# An Antibody Fv on a Helical Patch of an SCP2 Domain: A Design Walk-Through

## The surface and the starting design

The patch covered by this antibody is mostly helical and mostly greasy. Leucine, valine, isoleucine and methionine side chains project from it, and several alanines leave shallow ground between them. Two neighbouring strand residues, an arginine and a phenylalanine, lie at its border, and a second arginine adds positive charge on the helical side. The target is an SCP2 sterol-binding domain-containing protein from Actinomycetota, a relative of domains known for binding lipids.

Everything said here about structure or binding was computed by a model; none of it was measured at the bench.

Target sequence: MDLQYIKHYIAALPAMAQPHQEKIRGRDGTIKLAVGEAGTYMVTLRDGVVATEEGDGSADVTVRMSPQDFTKLTNGTLNVLAAAALGRIRFEGDMSLLIQLRAAFEG

Starting design, VH and VL: VH: EVQLQQSGAELARPGASVKLSCKASGYSFTKAVIQWVKQRPGQGLEWIGAIIVNSDYTRYIQNFKGKATLTADKSSSTAYMQLSSLASEDSAVYYCARDRVTEDTSVMAYWGQGTSVTVSS VL: DIVMTQSPASLSMAIGEKVTIRCITSTDVKKNLNWYQQKPGEPPKLLISEATKLQPGVPSRFSSSGYGTDFVFTIENMLSEDVADYYCLQSDLFLSTFGGGTKLEIK

Predicted starting complex, target first:
Amino acid sequence: MDLQYIKHYIAALPAMAQPHQEKIRGRDGTIKLAVGEAGTYMVTLRDGVVATEEGDGSADVTVRMSPQDFTKLTNGTLNVLAAAALGRIRFEGDMSLLIQLRAAFEG
Amino acid sequence: EVQLQQSGAELARPGASVKLSCKASGYSFTKAVIQWVKQRPGQGLEWIGAIIVNSDYTRYIQNFKGKATLTADKSSSTAYMQLSSLASEDSAVYYCARDRVTEDTSVMAYWGQGTSVTVSS
Amino acid sequence: DIVMTQSPASLSMAIGEKVTIRCITSTDVKKNLNWYQQKPGEPPKLLISEATKLQPGVPSRFSSSGYGTDFVFTIENMLSEDVADYYCLQSDLFLSTFGGGTKLEIK
Repeated sequence: MDLQYIKHYIAALPAMAQPHQEKIRGRDGTIKLAVGEAGTYMVTLRDGVVATEEGDGSADVTVRMSPQDFTKLTNGTLNVLAAAALGRIRFEGDMSLLIQLRAAFEG
Repeated sequence: EVQLQQSGAELARPGASVKLSCKASGYSFTKAVIQWVKQRPGQGLEWIGAIIVNSDYTRYIQNFKGKATLTADKSSSTAYMQLSSLASEDSAVYYCARDRVTEDTSVMAYWGQGTSVTVSS
Repeated sequence: DIVMTQSPASLSMAIGEKVTIRCITSTDVKKNLNWYQQKPGEPPKLLISEATKLQPGVPSRFSSSGYGTDFVFTIENMLSEDVADYYCLQSDLFLSTFGGGTKLEIK
């Protein structure tokens, strides 16, 4: 059961993002991550700084996925478009925040 | 067998709107990713946007935000693209395409025959 | 939006010669690059997906290599039936961009 891995990974996002602040700085906003039984998390991007908090609220983009698909996302084995087409992952709102955050971790 | 049948040629005046259709058969439409591509005479391919049918989630390249609107009707297995505020640069052939989707991949693989749009005063 | 630079814009080759077309991306797209062929009056046809995967029914004289930002498409032993326009396409979170295209002609 990798629920603790998921909570740890999300809590570590601010530190993982710090070297990439210039890549993230282009757009501010809030991302809601709903990761099934692992919980719901709010990720805030402001001036290249990432902050995370467990909880629910309003967001500019909402992403919903299973804990298994989240784990695949973190290790680079998830095809996001295929998962979305098959209904395993769902998006609401402006994806540009996700693209900026993702680009910081993928180089 | 996946097939895409596009609506017929359109002739429009500047400032008008047109709604193009793309009827899909074969693989389940609720799992479809439909993408749209523009090609002006003698020019290259220009990606417009895509729609994920199960969620109606859409993405557009910057130049087509506000110009193109993508929708889908699950009951008729038909995707639509509306082009608004037509101008001469919108005269082109427009293709719809459907992804080949597996658990691990999604690639734009199946193409309609194209719809010609002509904007003239 | 990702910028795609495809070269050359046009190419005249004799039958039996090797065709080389290059595609450079502004960001790392990993293996998410596809190659399409378009003959006059026809829609595009997918030849290669995921940078290197030849599609069923496509002759083995077609190949492609690359990862990240630099991709090369090759036709060994050009035939008259290969006269067409060729395009690279990248995908990232279902936002895609075509290269400018290469018109391939017989010398």

Residues are numbered sequentially along each chain, not by an antibody scheme.

In the starting model, VH covers the alanine-rich ground. Val33, Ile52, Val101 and Ser106 of VH lie against target residues among Leu81, Ala82, Ala84, Ala85 and Leu86, while the VH Asn54 side chain hydrogen-bonds to the backbone of target Ala84 and Ala85. VH Tyr57 and Arg59 reach target Met95, and Tyr57 also meets Phe91. On the other side, VL Asp92 forms a salt bridge with target Arg102, VL Leu93 sits among Val80, Met95, Ile99 and Arg102, and VL Phe94 rests on Leu81.

Each trial below changed the running best, meaning the best design so far, and was compared with it.

## Trial 1: VL K30T

The substitution K30T in CDR-L1 of VL is predicted to be neutral, so the running best stayed as it was. VL Lys30 had a mixed role: it formed a salt bridge with target Glu106 but also sat near Arg102, which carries the same positive charge. Thr30 made no steady contact with the target. One inference is that the lost attraction and the relieved repulsion roughly cancelled.

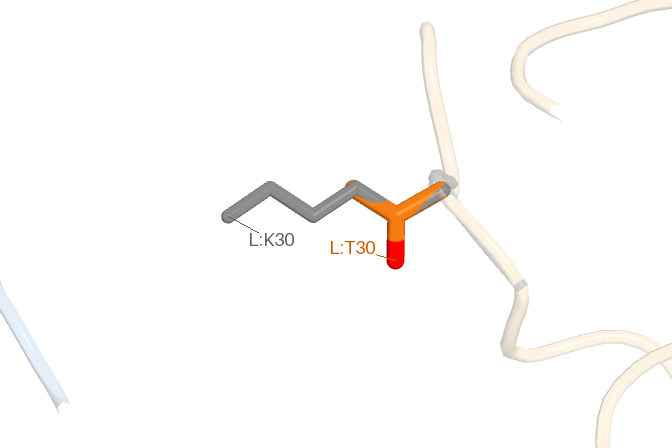
VL K30T, with the old side chain in gray and the new one in orange; no target residue, which would be blue, is close enough to be drawn. Throughout, dashed lines are the polar contacts of just the one model drawn; the discussion ignores those that don't recur across predictions.

## Trial 2: VH I52D + S55Y

Two substitutions in CDR-H2 of VH, I52D and S55Y, were made together, and the pair is predicted to be strongly deleterious. The running best was kept. VH Ile52 had lain against target Leu81 and Ala84, whereas VH Ser55 only grazed Arg90. With both changes the model could not place the binder reliably, so no new contacts can be read. A negative charge facing Leu81 and Ala84 probably suits that spot badly, but this trial cannot separate Asp52 from Tyr55.

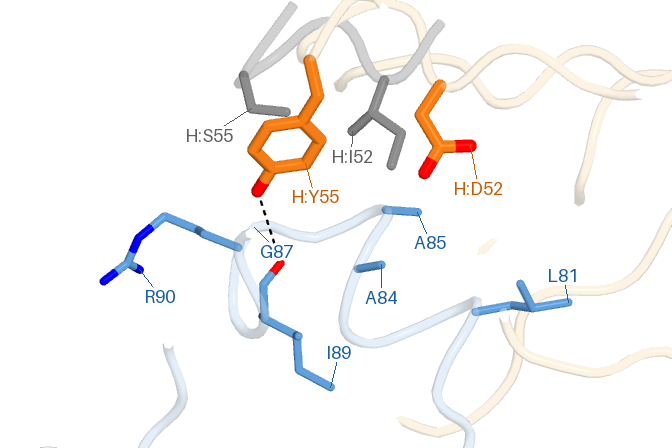
VH I52D and S55Y, near target residues Leu81, Ala84, Ala85, Gly87, Ile89 and Arg90.

## Trial 3: VL K30I

Returning to VL position 30, the substitution K30I came out level with the running best in the prediction, which therefore stood. The salt bridge with target Glu106 and the like-charge approach to Arg102 both disappeared, and Ile30 found no steady partner. A polar and a greasy replacement thus gave the same result, which suggests that this position matters little to the modelled interface.

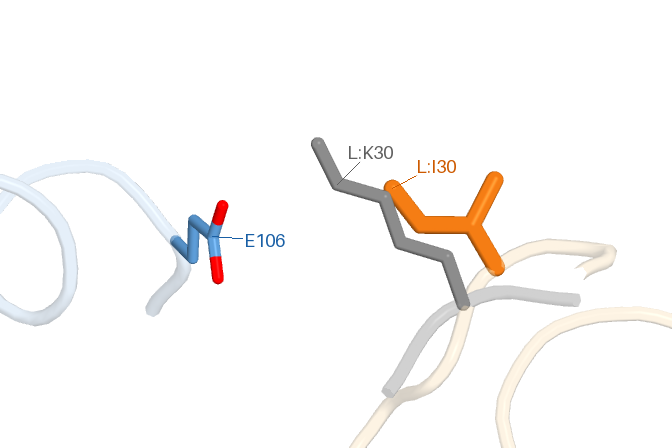
VL K30I, with target residue Glu106 drawn.

## Trial 4: VH S106A

The substitution S106A in CDR-H3 of VH is expected to give a far weaker binder, and it was not carried forward. VH Ser106 had been in contact with target Leu81 and Ala82. The change removes only a hydroxyl group, yet the model no longer held a dependable pose. The contacts do not explain so large a drop, since alanine could in principle still touch both residues.

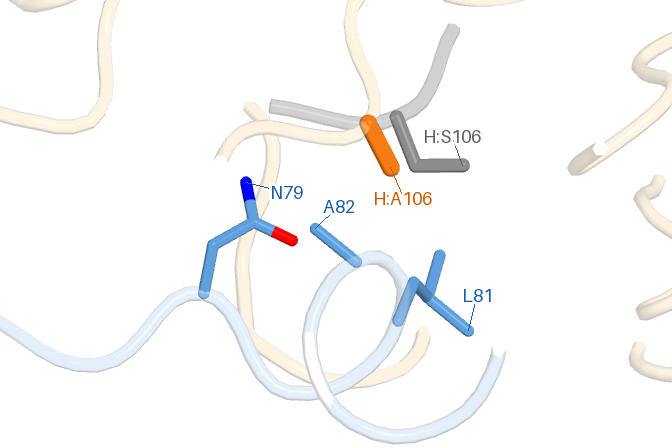
VH S106A, near target residues Asn79, Leu81 and Ala82.

## Trial 5: VH S106A + VL L93F

Here S106A in VH was paired with L93F in CDR-L3 of VL. The pair is expected to hurt binding badly, and the running best remained in place. VL Leu93 had been surrounded by target Val80, Met95, Ile99 and Arg102; again, no trustworthy placement emerged. Because S106A alone had already fared just as poorly, this result says nothing firm about Phe93.

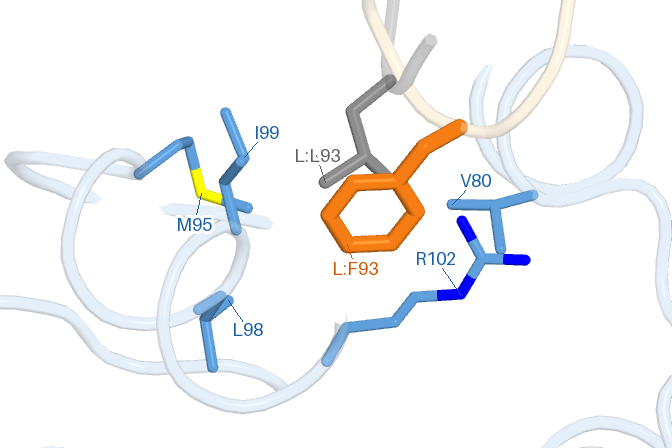
VL L93F, near target residues Val80, Met95, Leu98, Ile99 and Arg102.

## Trial 6: VH I52E

Tested alone, the VH substitution I52E falls far behind in the prediction, and the running best was retained. Ile52 had offered a nonpolar side chain to target Leu81 and Ala84; with Glu52, the model lost its confident pose. The likely reason is polarity: a charged group gains little from leucine and alanine. The same reasoning fits I52D in Trial 2, although that change came with a partner.

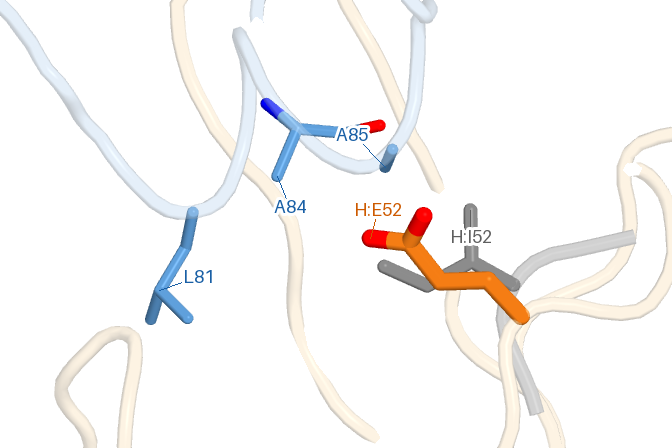
VH I52E, near target residues Leu81, Ala84 and Ala85.

## Trial 7: VH V33E + R59L

V33E in CDR-H1 and R59L in CDR-H2, both in VH, were introduced together and are predicted to be strongly deleterious as a pair. Neither was kept. Val33 had touched target Leu81 and Ala85, and Arg59 had lain along Met95. The variant gave no reliable pose. Glu33 would put a charge against a nonpolar surface, which may account for part of the loss, but the share belonging to Leu59 is unknown.

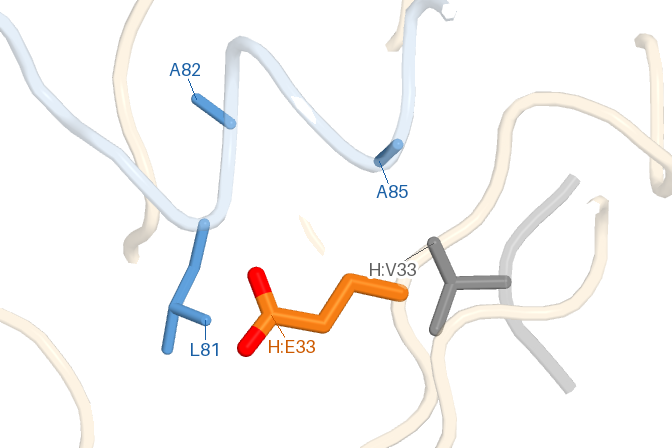
VH V33E, near target residues Leu81, Ala82 and Ala85.

## Trial 8: VL S91L + L95I

Two CDR-L3 substitutions in VL, S91L and L95I, are together expected to make a plainly stronger binder, and the pair became the new running best. VL Ser91 had made no steady contact, whereas Leu91 settled against target Leu81. Position 95 touched nothing steadily before or after. VL Lys30 lost both its salt bridge with Glu106 and its approach to Arg102, in keeping with the neutral results at that position. Added greasy contact from Leu91 is a plausible reason for the gain, though the two changes were never tested apart.

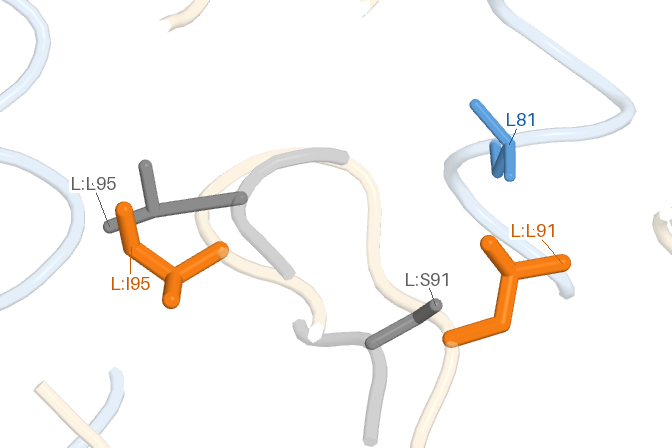
VL S91L and L95I, with target residue Leu81 drawn.

## Trial 9: VL D92E + F94P

Against this new running best, the VL pair D92E and F94P is predicted to be clearly deleterious, so it was set aside. Asp92 had held a salt bridge with target Arg102, and Phe94, in the updated model, lay across Met95, Ile99 and Arg102. Glu92 and Pro94 made no steady contact. Contacts from VH Val33 to Ala85 and from VL Leu91 to Leu81 also vanished. Losing both a charge pair and an aromatic surface probably hurt, but the two effects cannot be divided.

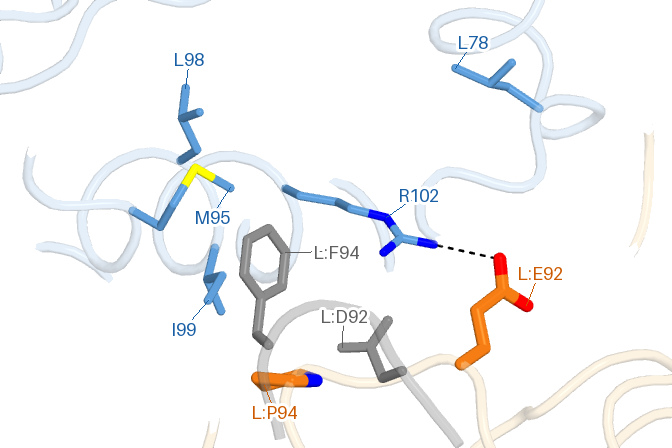
VL D92E and F94P, near target residues Leu78, Met95, Leu98, Ile99 and Arg102.

## Trial 10: VH R59M

The VH substitution R59M is expected to hurt severely, and the running best was unchanged. This happened despite new contacts: Arg59 had only brushed target Ile99, while Met59 lay against Leu81 and Met95. VH Tyr57 also gained Phe91, both by contact and through a hydrogen bond to its backbone, and VL Lys30 met Gly76. In exchange, VH Val33 lost Ala85 and VL Leu91 lost Leu81. These contacts do not fully explain the size of the drop.

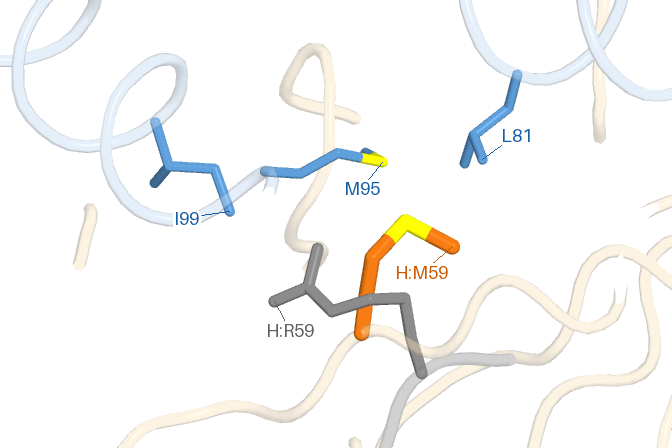
VH R59M, near target residues Leu81, Met95 and Ile99.

## Trial 11: VH D104F + VL F94L

D104F in CDR-H3 of VH, combined with F94L in VL, comes out plainly behind in the prediction; the running best held. The backbone of VH Asp104 had hydrogen-bonded to target Asn79, whereas Phe104 moved onto Thr77. VL Leu94 kept Met95 and added Leu81 but gave up Ile99 and Arg102. The backbone hydrogen bond from VH Glu103 to Arg88 was lost as well. VH Tyr57 gained contacts with Phe91 and Gly93, and VH Arg59 gained a salt bridge with Asp94, but these apparently did not compensate. Neither substitution can be blamed alone.

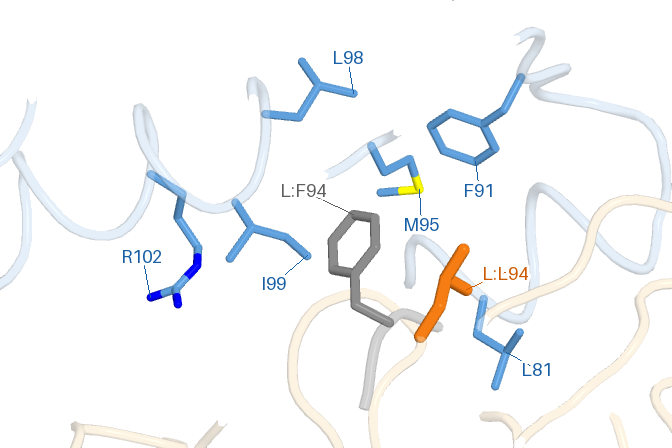
VL F94L, near target residues Leu81, Phe91, Met95, Leu98, Ile99 and Arg102.

## Trial 12: VH T105K

In CDR-H3 of VH, the substitution T105K is predicted to be strongly deleterious and was not adopted. Thr105 had made only light contact with target Asn79 and Ala82, and Lys105 left the model without a confident placement. Lysine is longer and charged, so it may be hard to accommodate where a small side chain had sat close to the target.

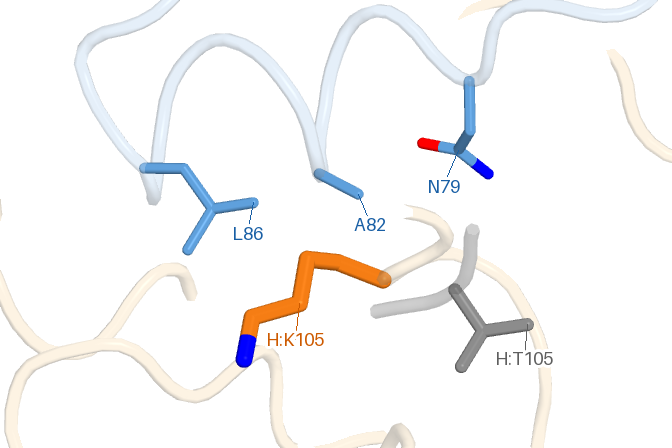
VH T105K, near target residues Asn79, Ala82 and Leu86.

## Trial 13: VH V101P + VL L91P

Proline was placed in both chains, as V101P in VH and L91P in VL, and the double variant is expected to be a far weaker binder. The running best stood. Val101 had nestled against target Ala82, Ala85 and Leu86, and Leu91 against Leu81. No dependable pose remained. Proline is also nonpolar, so polarity does not account for the loss, and the contacts do not show which change mattered more.

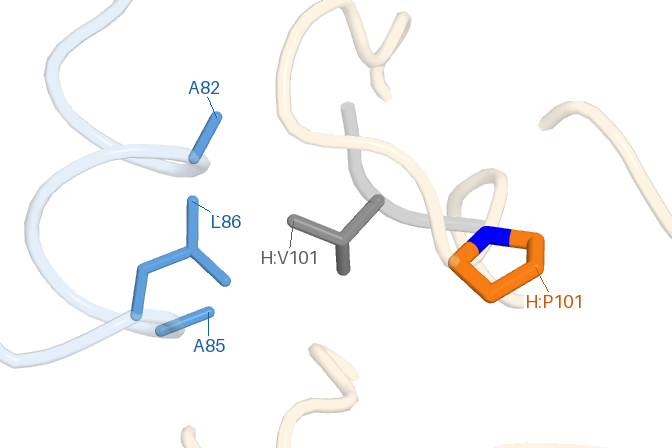
VH V101P, near target residues Ala82, Ala85 and Leu86.

## Trial 14: VH V33A

The VH substitution V33A, made alone, is predicted to be strongly deleterious, leaving the running best in place. Val33 had contacted target Leu81 and Ala85, and the model lost confidence in the pose with Ala33. Alanine is nonpolar but smaller, so the probable cause is reduced contact surface.

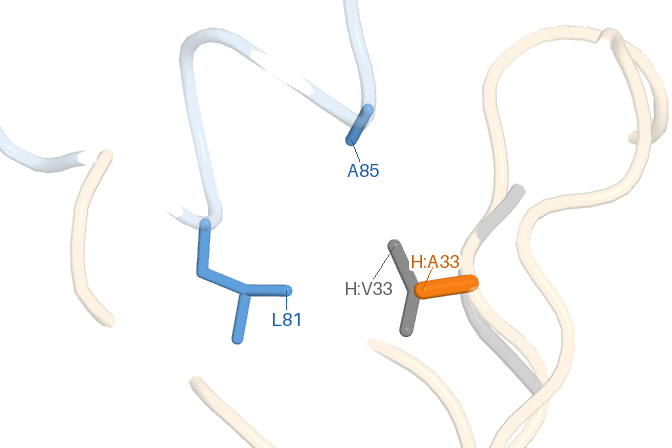
VH V33A, with the variant laid onto the earlier design's pose, near target residues Leu81 and Ala85.

## Trial 15: VH D99G

The substitution D99G in CDR-H3 of VH falls far behind in the prediction and was dropped. Asp99 had touched target Leu81 only lightly, yet with Gly99 the model found no reliable placement. So slight a contact does not explain so large an effect, and the cause remains open.

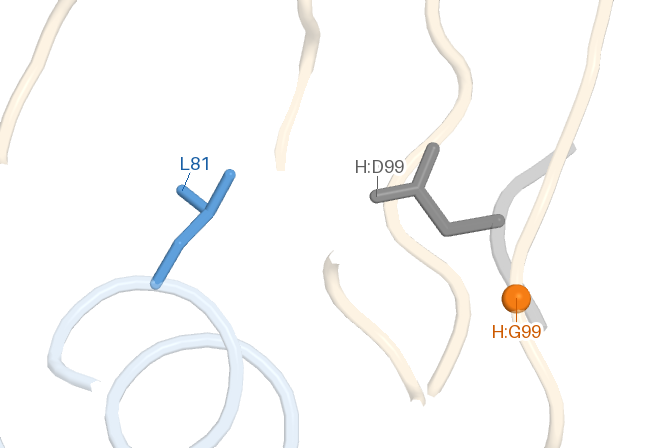
VH D99G, with target residue Leu81 drawn.

## Trial 16: VL L93V

In CDR-L3 of VL, the substitution L93V is expected to help plainly, and it became the new running best. Leu93 had been touching target Leu81 and Phe91; Val93 kept Leu81 and took up Val80 instead. VH Tyr57 now contacted Phe91. Perhaps the smaller side chain, still nonpolar, fits better here and leaves Phe91 to the tyrosine.

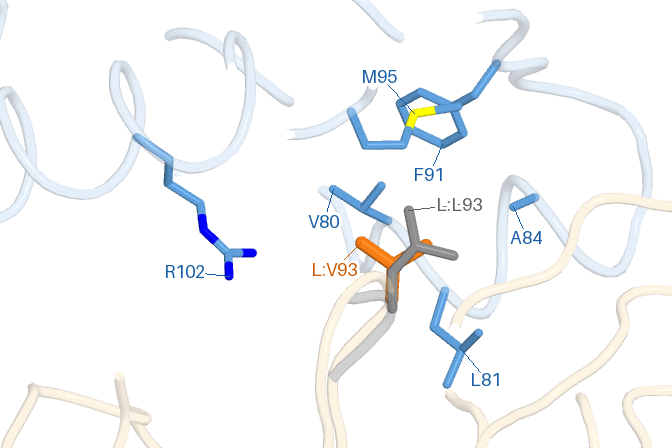
VL L93V, near target residues Val80, Leu81, Ala84, Phe91, Met95 and Arg102.

## The overall best design

The design from Trial 16 finished as the overall best. It carries S91L, L93V and L95I, all in VL, and is predicted to be a far stronger binder than the starting design.

Final design, VH and VL: VH: EVQLQQSGAELARPGASVKLSCKASGYSFTKAVIQWVKQRPGQGLEWIGAIIVNSDYTRYIQNFKGKATLTADKSSSTAYMQLSSLASEDSAVYYCARDRVTEDTSVMAYWGQGTSVTVSS VL: DIVMTQSPASLSMAIGEKVTIRCITSTDVKKNLNWYQQKPGEPPKLLISEATKLQPGVPSRFSSSGYGTDFVFTIENMLSEDVADYYCLQLDVFISTFGGGTKLEIK

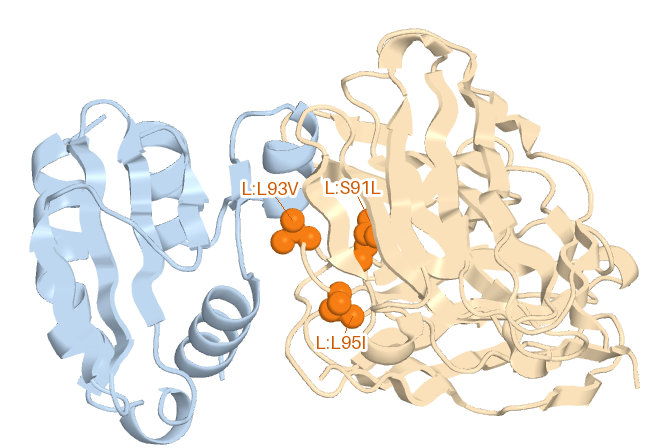
The whole final complex, with the target in pale blue, the binder in pale orange, and the side chains that differ from the start as orange spheres.

## What this target wants from a binder

The predictions favor a nonpolar VH surface over the alanine-rich helical ground. At VH 52, isoleucine is favored over a negative charge. At VH 33, valine is favored over the smaller alanine, and glutamate also did badly, though alongside another change. Valine at VH 101 has fitting contacts, but proline there was tested only with a second proline.

In VL, the predictions favor a medium-sized greasy side chain at 93, with valine ahead of leucine; phenylalanine was never judged fairly. Leucine at 91 is promising because it reaches target Leu81, although its gain arrived together with L95I. Keeping Asp92 opposite target Arg102 and an aromatic Phe94 near Met95, Ile99 and Arg102 also looks wise, with the caution that both were changed only in pairs.

Some positions call for restraint. VH Ser106, Thr105, Asp99 and Arg59 each fared far worse in the one single replacement tried, and for most of them the contacts do not say why. VL 30, by contrast, appears free to vary. Above all, the predictions advise against placing charge on the leucine and alanine surface, and against assuming that a new contact, as with R59M, means a better binder.